Substitutions in a minibinder against ribosomal RNA large subunit methyltransferase H

Target, ribosomal RNA large subunit methyltransferase H from Bacteroidota: MQITLLATGKTHSSWIAKGTEIYVDRMRHYSKFKFIETPDAKLKQSKKDPTAVQEAEATILDKFITGVDCLILFDEKGKSMDSPAFSRYLLNLQNRGLRHVMFVIGGPYGFAPRIRSKAHDSISLGAMTFSHQMIRPFAAEQIYRAHTILKGEPYHHT

Starting binder, 73 residues: SRLEELIDELERKGEDPTSEFIEEVFEQADAESAEPGAEPIFLSAMGRLIGAASSEEAQGRIWERFLEFKASQ

The predicted pose of the binder on its target:
Amino acid sequence: MQITLLATGKTHSSWIAKGTEIYVDRMRHYSKFKFIETPDAKLKQSKKDPTAVQEAEATILDKFITGVDCLILFDEKGKSMDSPAFSRYLLNLQNRGLRHVMFVIGGPYGFAPRIRSKAHDSISLGAMTFSHQMIRPFAAEQIYRAHTILKGEPYHHT
Amino acid sequence: SRLEELIDELERKGEDPTSEFIEEVFEQADAESAEPGAEPIFLSAMGRLIGAASSEEAQGRIWERFLEFKASQ
Repeated sequence: MQITLLATGKTHSSWIAKGTEIYVDRMRHYSKFKFIETPDAKLKQSKKDPTAVQEAEATILDKFITGVDCLILFDEKGKSMDSPAFSRYLLNLQNRGLRHVMFVIGGPYGFAPRIRSKAHDSISLGAMTFSHQMIRPFAAEQIYRAHTILKGEPYHHT
Repeated sequence: SRLEELIDELERKGEDPTSEFIEEVFEQADAESAEPGAEPIFLSAMGRLIGAASSEEAQGRIWERFLEFKASQ
């Protein structure tokens, strides 16, 4: 099963990029795993309201989310899971024979409604009080941790 | 848990966490790391600790300390 973690917009901080890369690299031991960023949405200054930002981001996201078997949003309104529950969720996806699963991190205002309606599922990591930038290394870490649980392995220092 | 109590106190005060307080949080996290159900408590505490920091520089320092903590486990 291939897993893609798709972030809405570019990573703006070197510590966030480095923190995310650590867990992207560790995930290579478990699956074909990719971290992908969309281009930043460009809006005129007079059009910066949350709905306009969401819609601009959704237009960009449309190009990236096509052709995946399962589209899952990290969304504050999604089903809350601890790491054992998330590991069981991943096992269920594998048991369904899905070839490509995509997890999406939203922009600063979350997802446009039409992206939510396209999603097959939505989950909450419980730390959704983070900025949309800080969620990136945290989501990568959570996906990694769920795999260590699934395989019965210690949290990684081996 | 004591870890949750530390974070509750931080949020009640509404101040940026000091370096000394951050170390106290990670020391307590280490002390609780073997307890059943420790992981969701720790991850929630991390999110709340980072969220209490008012600057990206401070958030980055807490994240680097988190990486050190994970490397030591």

The site on the target is largely helical. It includes nonpolar and aromatic residues (Trp15, Ile22, Tyr23, Met134, Pro137, Phe138, Tyr155) alongside polar and charged ones (Ser13, Asp82, Ser83, Glu141, Gln142, Arg145). All structures and effects on binding described here are computer predictions, not laboratory measurements. Each mutant is built on, and compared with, the best design so far, called the incumbent.

The first mutant has arginine in place of Lys70, in binder helix 4. The starting binder cannot be placed reliably on the target, so the lysine has no assignable contacts. The predicted gain is large, and this mutant becomes the incumbent. Arg70 forms a salt bridge with target Glu141 and lies against Tyr155 and the like-charged Arg145. Since lysine is also positive, the benefit probably comes from arginine's longer reach and flat guanidinium group, which can pair with a carboxylate while stacking on its neighbors.

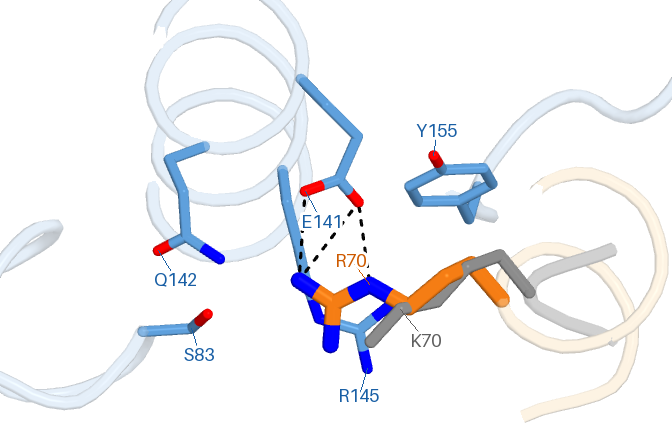
Arginine (orange) in place of Lys70 (gray), with the binders superimposed and target Glu141, Arg145 and Tyr155 in blue. In every panel, a dashed line is a polar contact in that particular model; the discussion ignores those that don't recur across predictions.

Tyrosine is next tried in place of Leu67, a helix 4 residue resting on target Tyr23. The modelled interaction gets much weaker, and leucine stays. Tyr67 touches target Ile22 and Tyr23 and hydrogen-bonds to Arg26, but binder Glu56 loses its packing against target Ser13. The rigid ring may shift the helix at a cost that outweighs the added contacts.

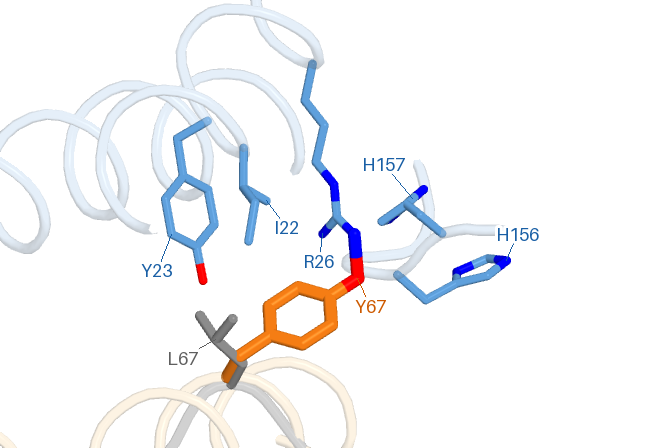
Tyrosine in place of Leu67, beside target Ile22, Tyr23 and Arg26.

In helix 3, tyrosine takes the place of Met46, which contacts target Phe138. The predicted effect is strongly negative, and the incumbent stands. No dependable binding arrangement emerges, so contacts cannot show why, although a stiff, polar-tipped ring may not fit where methionine can bend.

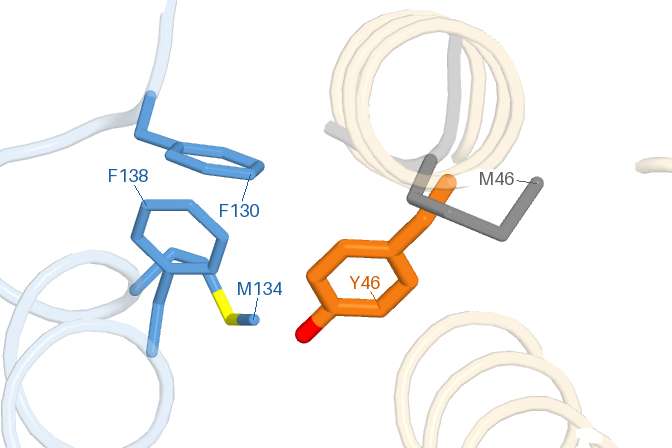
Tyrosine in place of Met46, with target Phe130, Met134 and Phe138.

One turn along, phenylalanine goes in place of Ile50, which sits against target Trp15, Met134 and Phe138. A large predicted loss rules the substitution out. Phe50 keeps the first two partners but not Phe138. Binder Trp63 gains target Met134, yet binder Met46 leaves Phe138, binder Glu39 loses its salt bridge to target Arg145, and Glu56 no longer packs against Ser13. Such scattered changes suggest that the larger side chain displaces the whole binder.

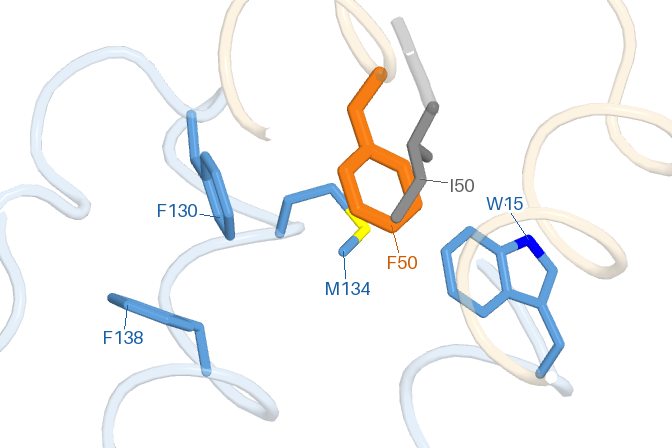
Phenylalanine in place of Ile50, near target Trp15, Met134 and Phe138.

Another mutant carries phenylalanine in place of Trp63, which reaches from helix 4 to target Trp15, Gly19, Tyr23, Pro137 and Phe138. The modelled interaction is essentially unchanged, and tryptophan is retained. Phe63 keeps all these partners except Tyr23, while binder Leu43 loses touch with Phe138. The smaller ring apparently covers enough of this nonpolar surface.

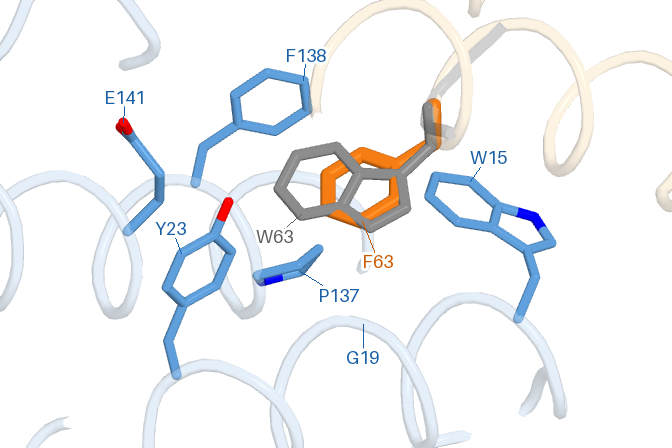
Phenylalanine in place of Trp63, among target Trp15, Gly19, Tyr23, Pro137 and Phe138.

Tyrosine is then put in place of Phe66, a helix 4 residue lying on target Phe138 and Glu141. The predicted loss is large, so the incumbent is kept. Tyr66 hydrogen-bonds to Glu141 but leaves Phe138, as do binder Met46 and Ile50. Binder Glu39 gains contact with target Asp82 and loses its salt bridge to Arg145. Accommodating the hydroxyl seems to pull apart the nonpolar cluster around Phe138.

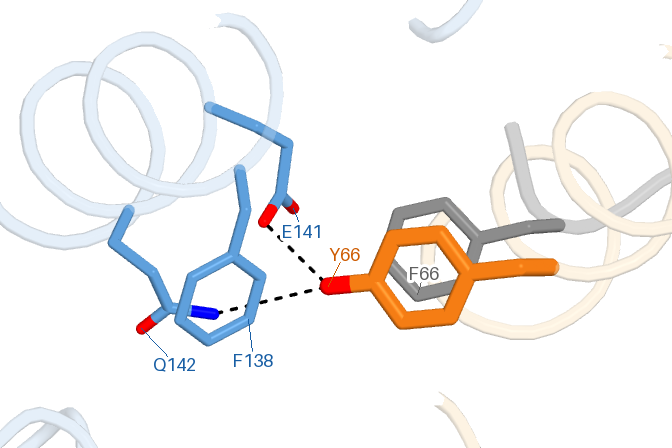
Tyrosine in place of Phe66, with target Phe138, Glu141 and Gln142.

A double mutant has glutamate in place of Phe66, the neighbor of target Phe138 and Glu141, and histidine in place of the terminal Gln73, which only grazes target Arg145. The modelled interaction becomes far weaker, and neither substitution is kept. The binder's position is now uncertain. A carboxylate beside Phe138 and the acidic Glu141 is the likelier cause, but the two effects cannot be separated.

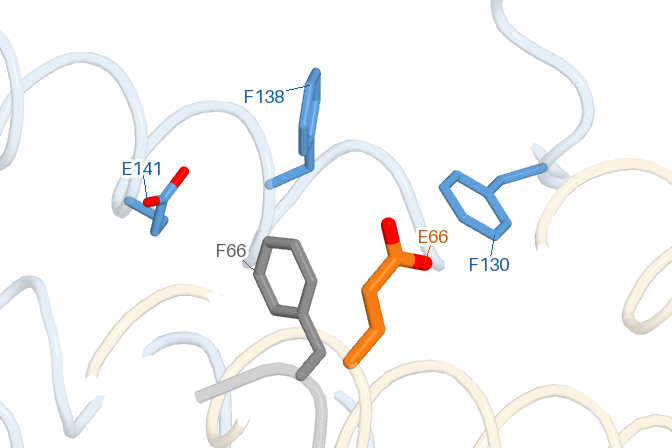
Glutamate in place of Phe66, with target Phe130, Phe138 and Glu141.

Valine in place of Leu43 (helix 3) is paired with glutamate in place of Ala71 (helix 4). The leucine touches target Phe138, and the alanine touches target Tyr155 and His157. The predicted effect is negative, and both are dropped. Val43 meets target Ala127 instead of Phe138, while Glu71 forms a salt bridge with target Arg26 and lies against Tyr155 and His156. Valine may be too short to reach Phe138, though either substitution could be responsible.

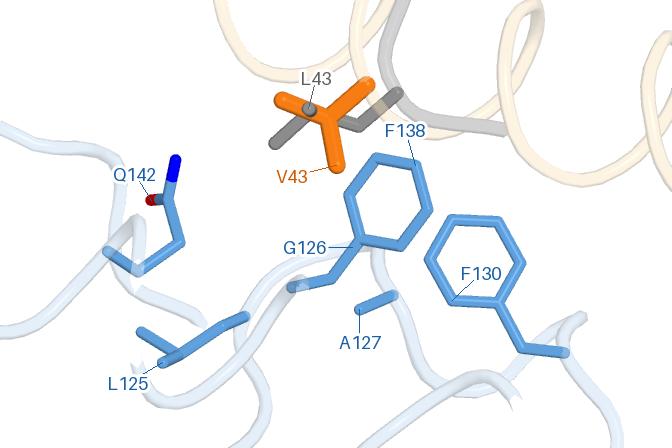
Valine in place of Leu43, near target Ala127, Phe138 and Gln142.

Asparagine is tried in place of Arg70, the partner of target Glu141, Arg145 and Tyr155. The result is a large predicted loss, and arginine remains. Asn70 hydrogen-bonds to Arg145 and still touches Tyr155, but the salt bridge is gone and binder Ala71 parts from Tyr155. A short, neutral amide probably cannot replace the pairing with Glu141.

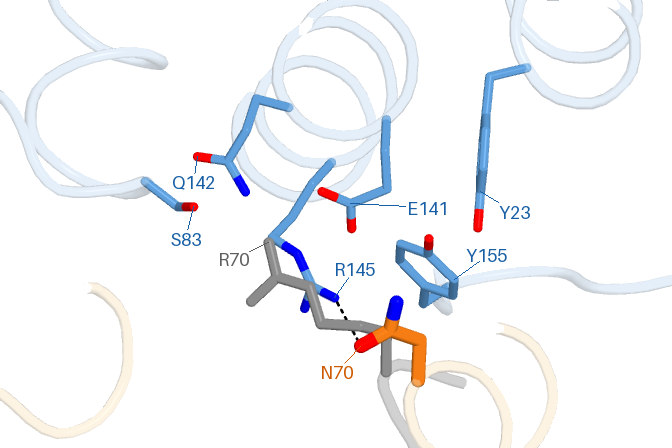
Asparagine in place of Arg70, with target Glu141, Arg145 and Tyr155.

With glutamate in place of Arg70, the side chain that bridges to target Glu141 reverses its charge. The modelled interaction weakens sharply, leaving the incumbent as it is. This mutant has no trustworthy placement, so repulsion from Glu141 is only a plausible explanation. The nearby positive charge of target Arg145 does not appear to compensate.

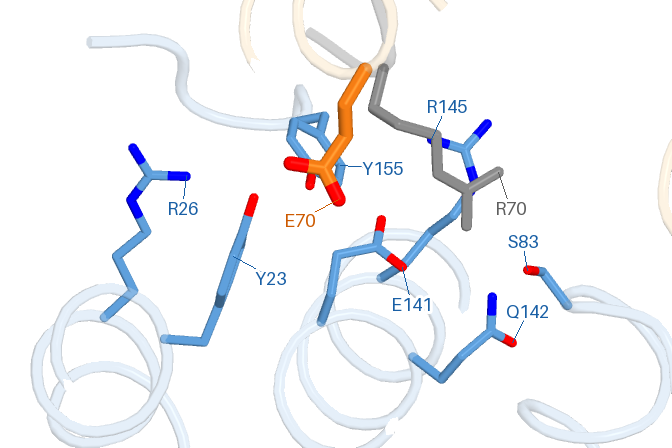
Glutamate in place of Arg70, with the binders superimposed beside target Glu141, Arg145 and Tyr155.

In helix 3, histidine goes in place of Glu39, which hydrogen-bonds to the side chain and backbone of target Ser83 and pairs with Arg145, close to the acidic Asp82. The predicted effect is strongly negative, and glutamate stays. His39 makes no lasting target contact. Binder Met46 moves from target Phe138 to Phe130, Ile50 also leaves Phe138, and Glu56 loses its hydrogen bond to Ser13. The carboxylate likely acts as an anchor that keeps helix 3 aligned.

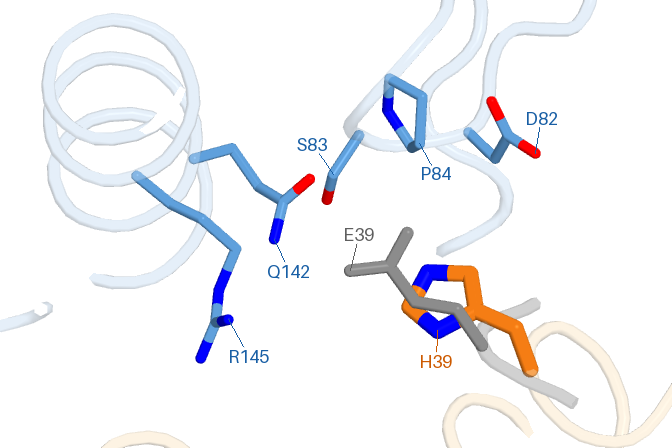
Histidine in place of Glu39, near target Asp82, Ser83 and Arg145.

Proline is put in place of Ile50, the helix 3 contact for target Trp15, Met134 and Phe138. The predicted loss is large, and the mutant is set aside. It settles into no clear position on the target. Proline lacks the backbone amide hydrogen used in helical bonding, so it probably distorts the helix while also removing nonpolar bulk.

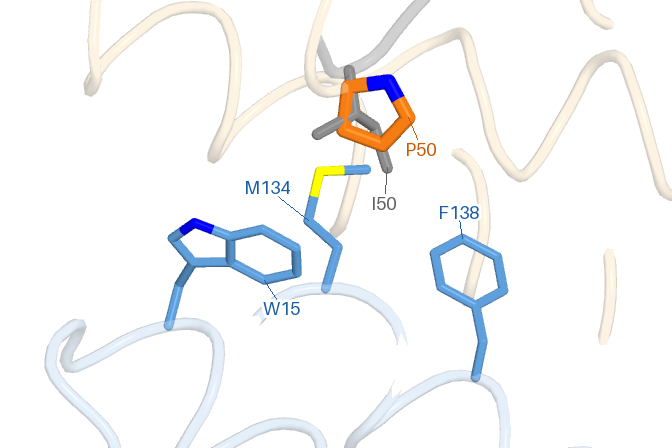
Proline in place of Ile50, with the binders superimposed beside target Trp15, Met134 and Phe138.

Two helix 3 substitutions come together: valine in place of Pro40, which has no consistent target contact, and serine in place of Gly51, which just brushes target Met134. The modelled interaction gets stronger, and both pass into the new incumbent. Val40 rests on target Asp82, Ser51 remains at the edge of Met134, and binder Leu43 gains contact with target Gln142. The added packing may help, as may replacing residues that tend to destabilize helices, but neither substitution can be credited alone.

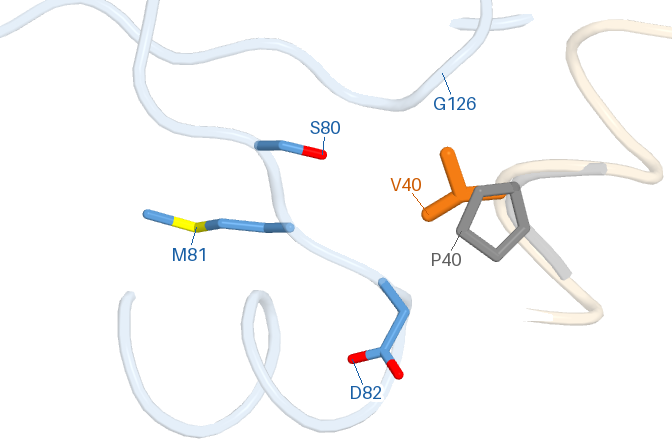
Valine in place of Pro40, with target Ser80, Met81 and Asp82.

On this background, methionine is tried in place of Leu67, which touches target Tyr23. The predicted effect is positive, and methionine is carried forward. Met67 keeps Tyr23 and extends to target Ile22. Tyrosine at this position also reaches Ile22, so the advantage probably lies in doing so with a slender, flexible chain that leaves other contacts undisturbed.

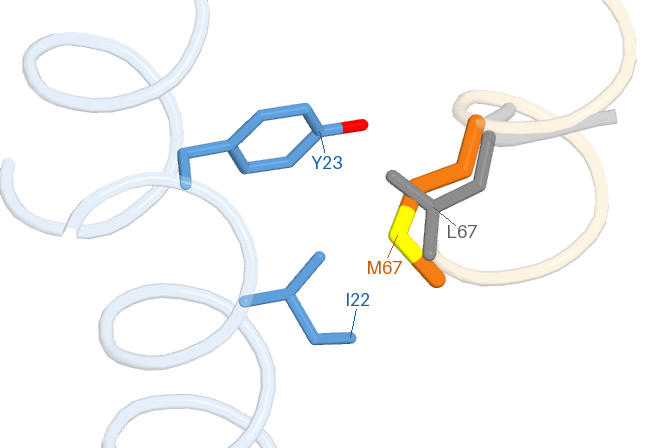
Methionine in place of Leu67, beside target Ile22 and Tyr23.

Isoleucine in place of Ala71, which lies on target Tyr155, is combined with aspartate in place of Gln73, which skims target Arg145. A large predicted loss follows, and neither is adopted. The new residues make much the same contacts as the old, while binder Leu43 loses target Gln142. These contacts explain neither the size of the effect nor which substitution causes it.

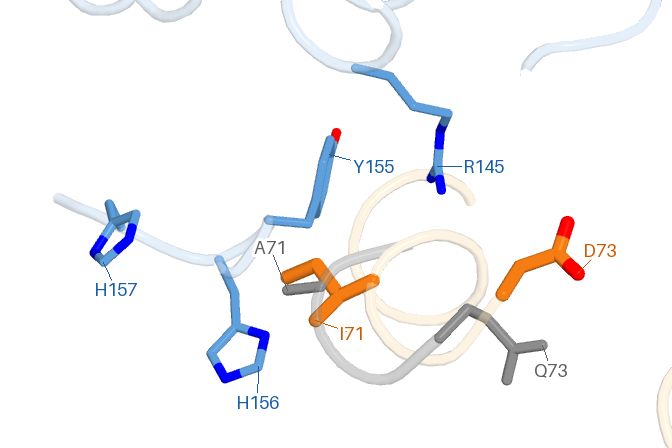
Isoleucine in place of Ala71 and aspartate in place of Gln73, with target Arg145, Tyr155, His156 and His157.

Glutamine goes in place of Glu56, a helix 4 residue that hydrogen-bonds to target Ser13 and lies against both Ser13 and Trp15. The predicted effect is about neutral, and the incumbent stands. Gln56 packs less against Ser13 but preserves the hydrogen bond and the Trp15 contact, suggesting that the charge matters little here.

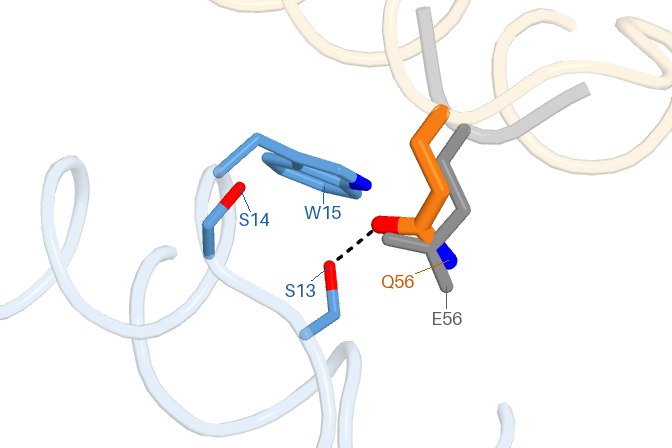
Glutamine in place of Glu56, near target Ser13, Ser14 and Trp15.

The best design overall carries Val40, Ser51, Met67 and Arg70. Its interface is modelled with confidence, and its predicted gain over the start is large.

Final sequence: SRLEELIDELERKGEDPTSEFIEEVFEQADAESAEPGAEVIFLSAMGRLISAASSEEAQGRIWERFMEFRASQ

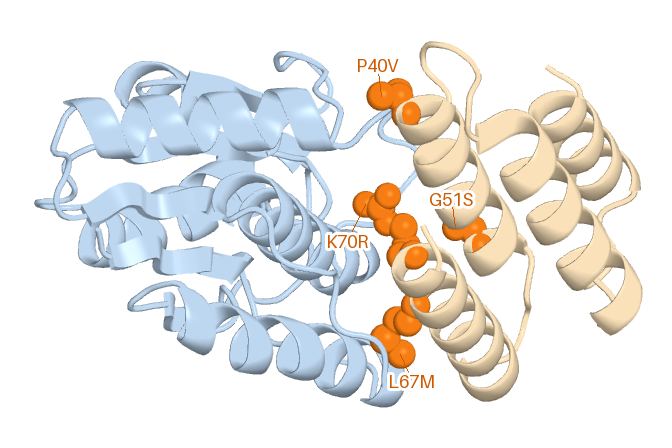
The final complex, with the target pale blue, the binder pale orange and the side chains that differ from the start as orange spheres.

For this target, the predictions favor two binder helices presenting a closely fitted nonpolar center between charged anchors. Binder Leu43, Met46, Ile50, Trp63 and Phe66 surround target Phe138. Position 63 accepts tryptophan or phenylalanine, and position 67 does best with a flexible methionine against target Ile22 and Tyr23. The anchors are arginine at 70, facing target Glu141 and Tyr155, and glutamate at 39, facing target Ser83 and Arg145. At the rim, either glutamate or glutamine at 56 serves target Ser13, and valine at 40 with serine at 51 is favored as a pair.

The predictions disfavor aromatic rings at 46, 50 and 67, proline at 50, an added hydroxyl at 66, histidine at 39, and lysine, asparagine or glutamate at 70. The paired changes involving 71 or 73 are also disfavored, although neither position is tested alone. A new hydrogen bond or salt bridge is not expected to pay off when it comes with lost packing around target Phe138.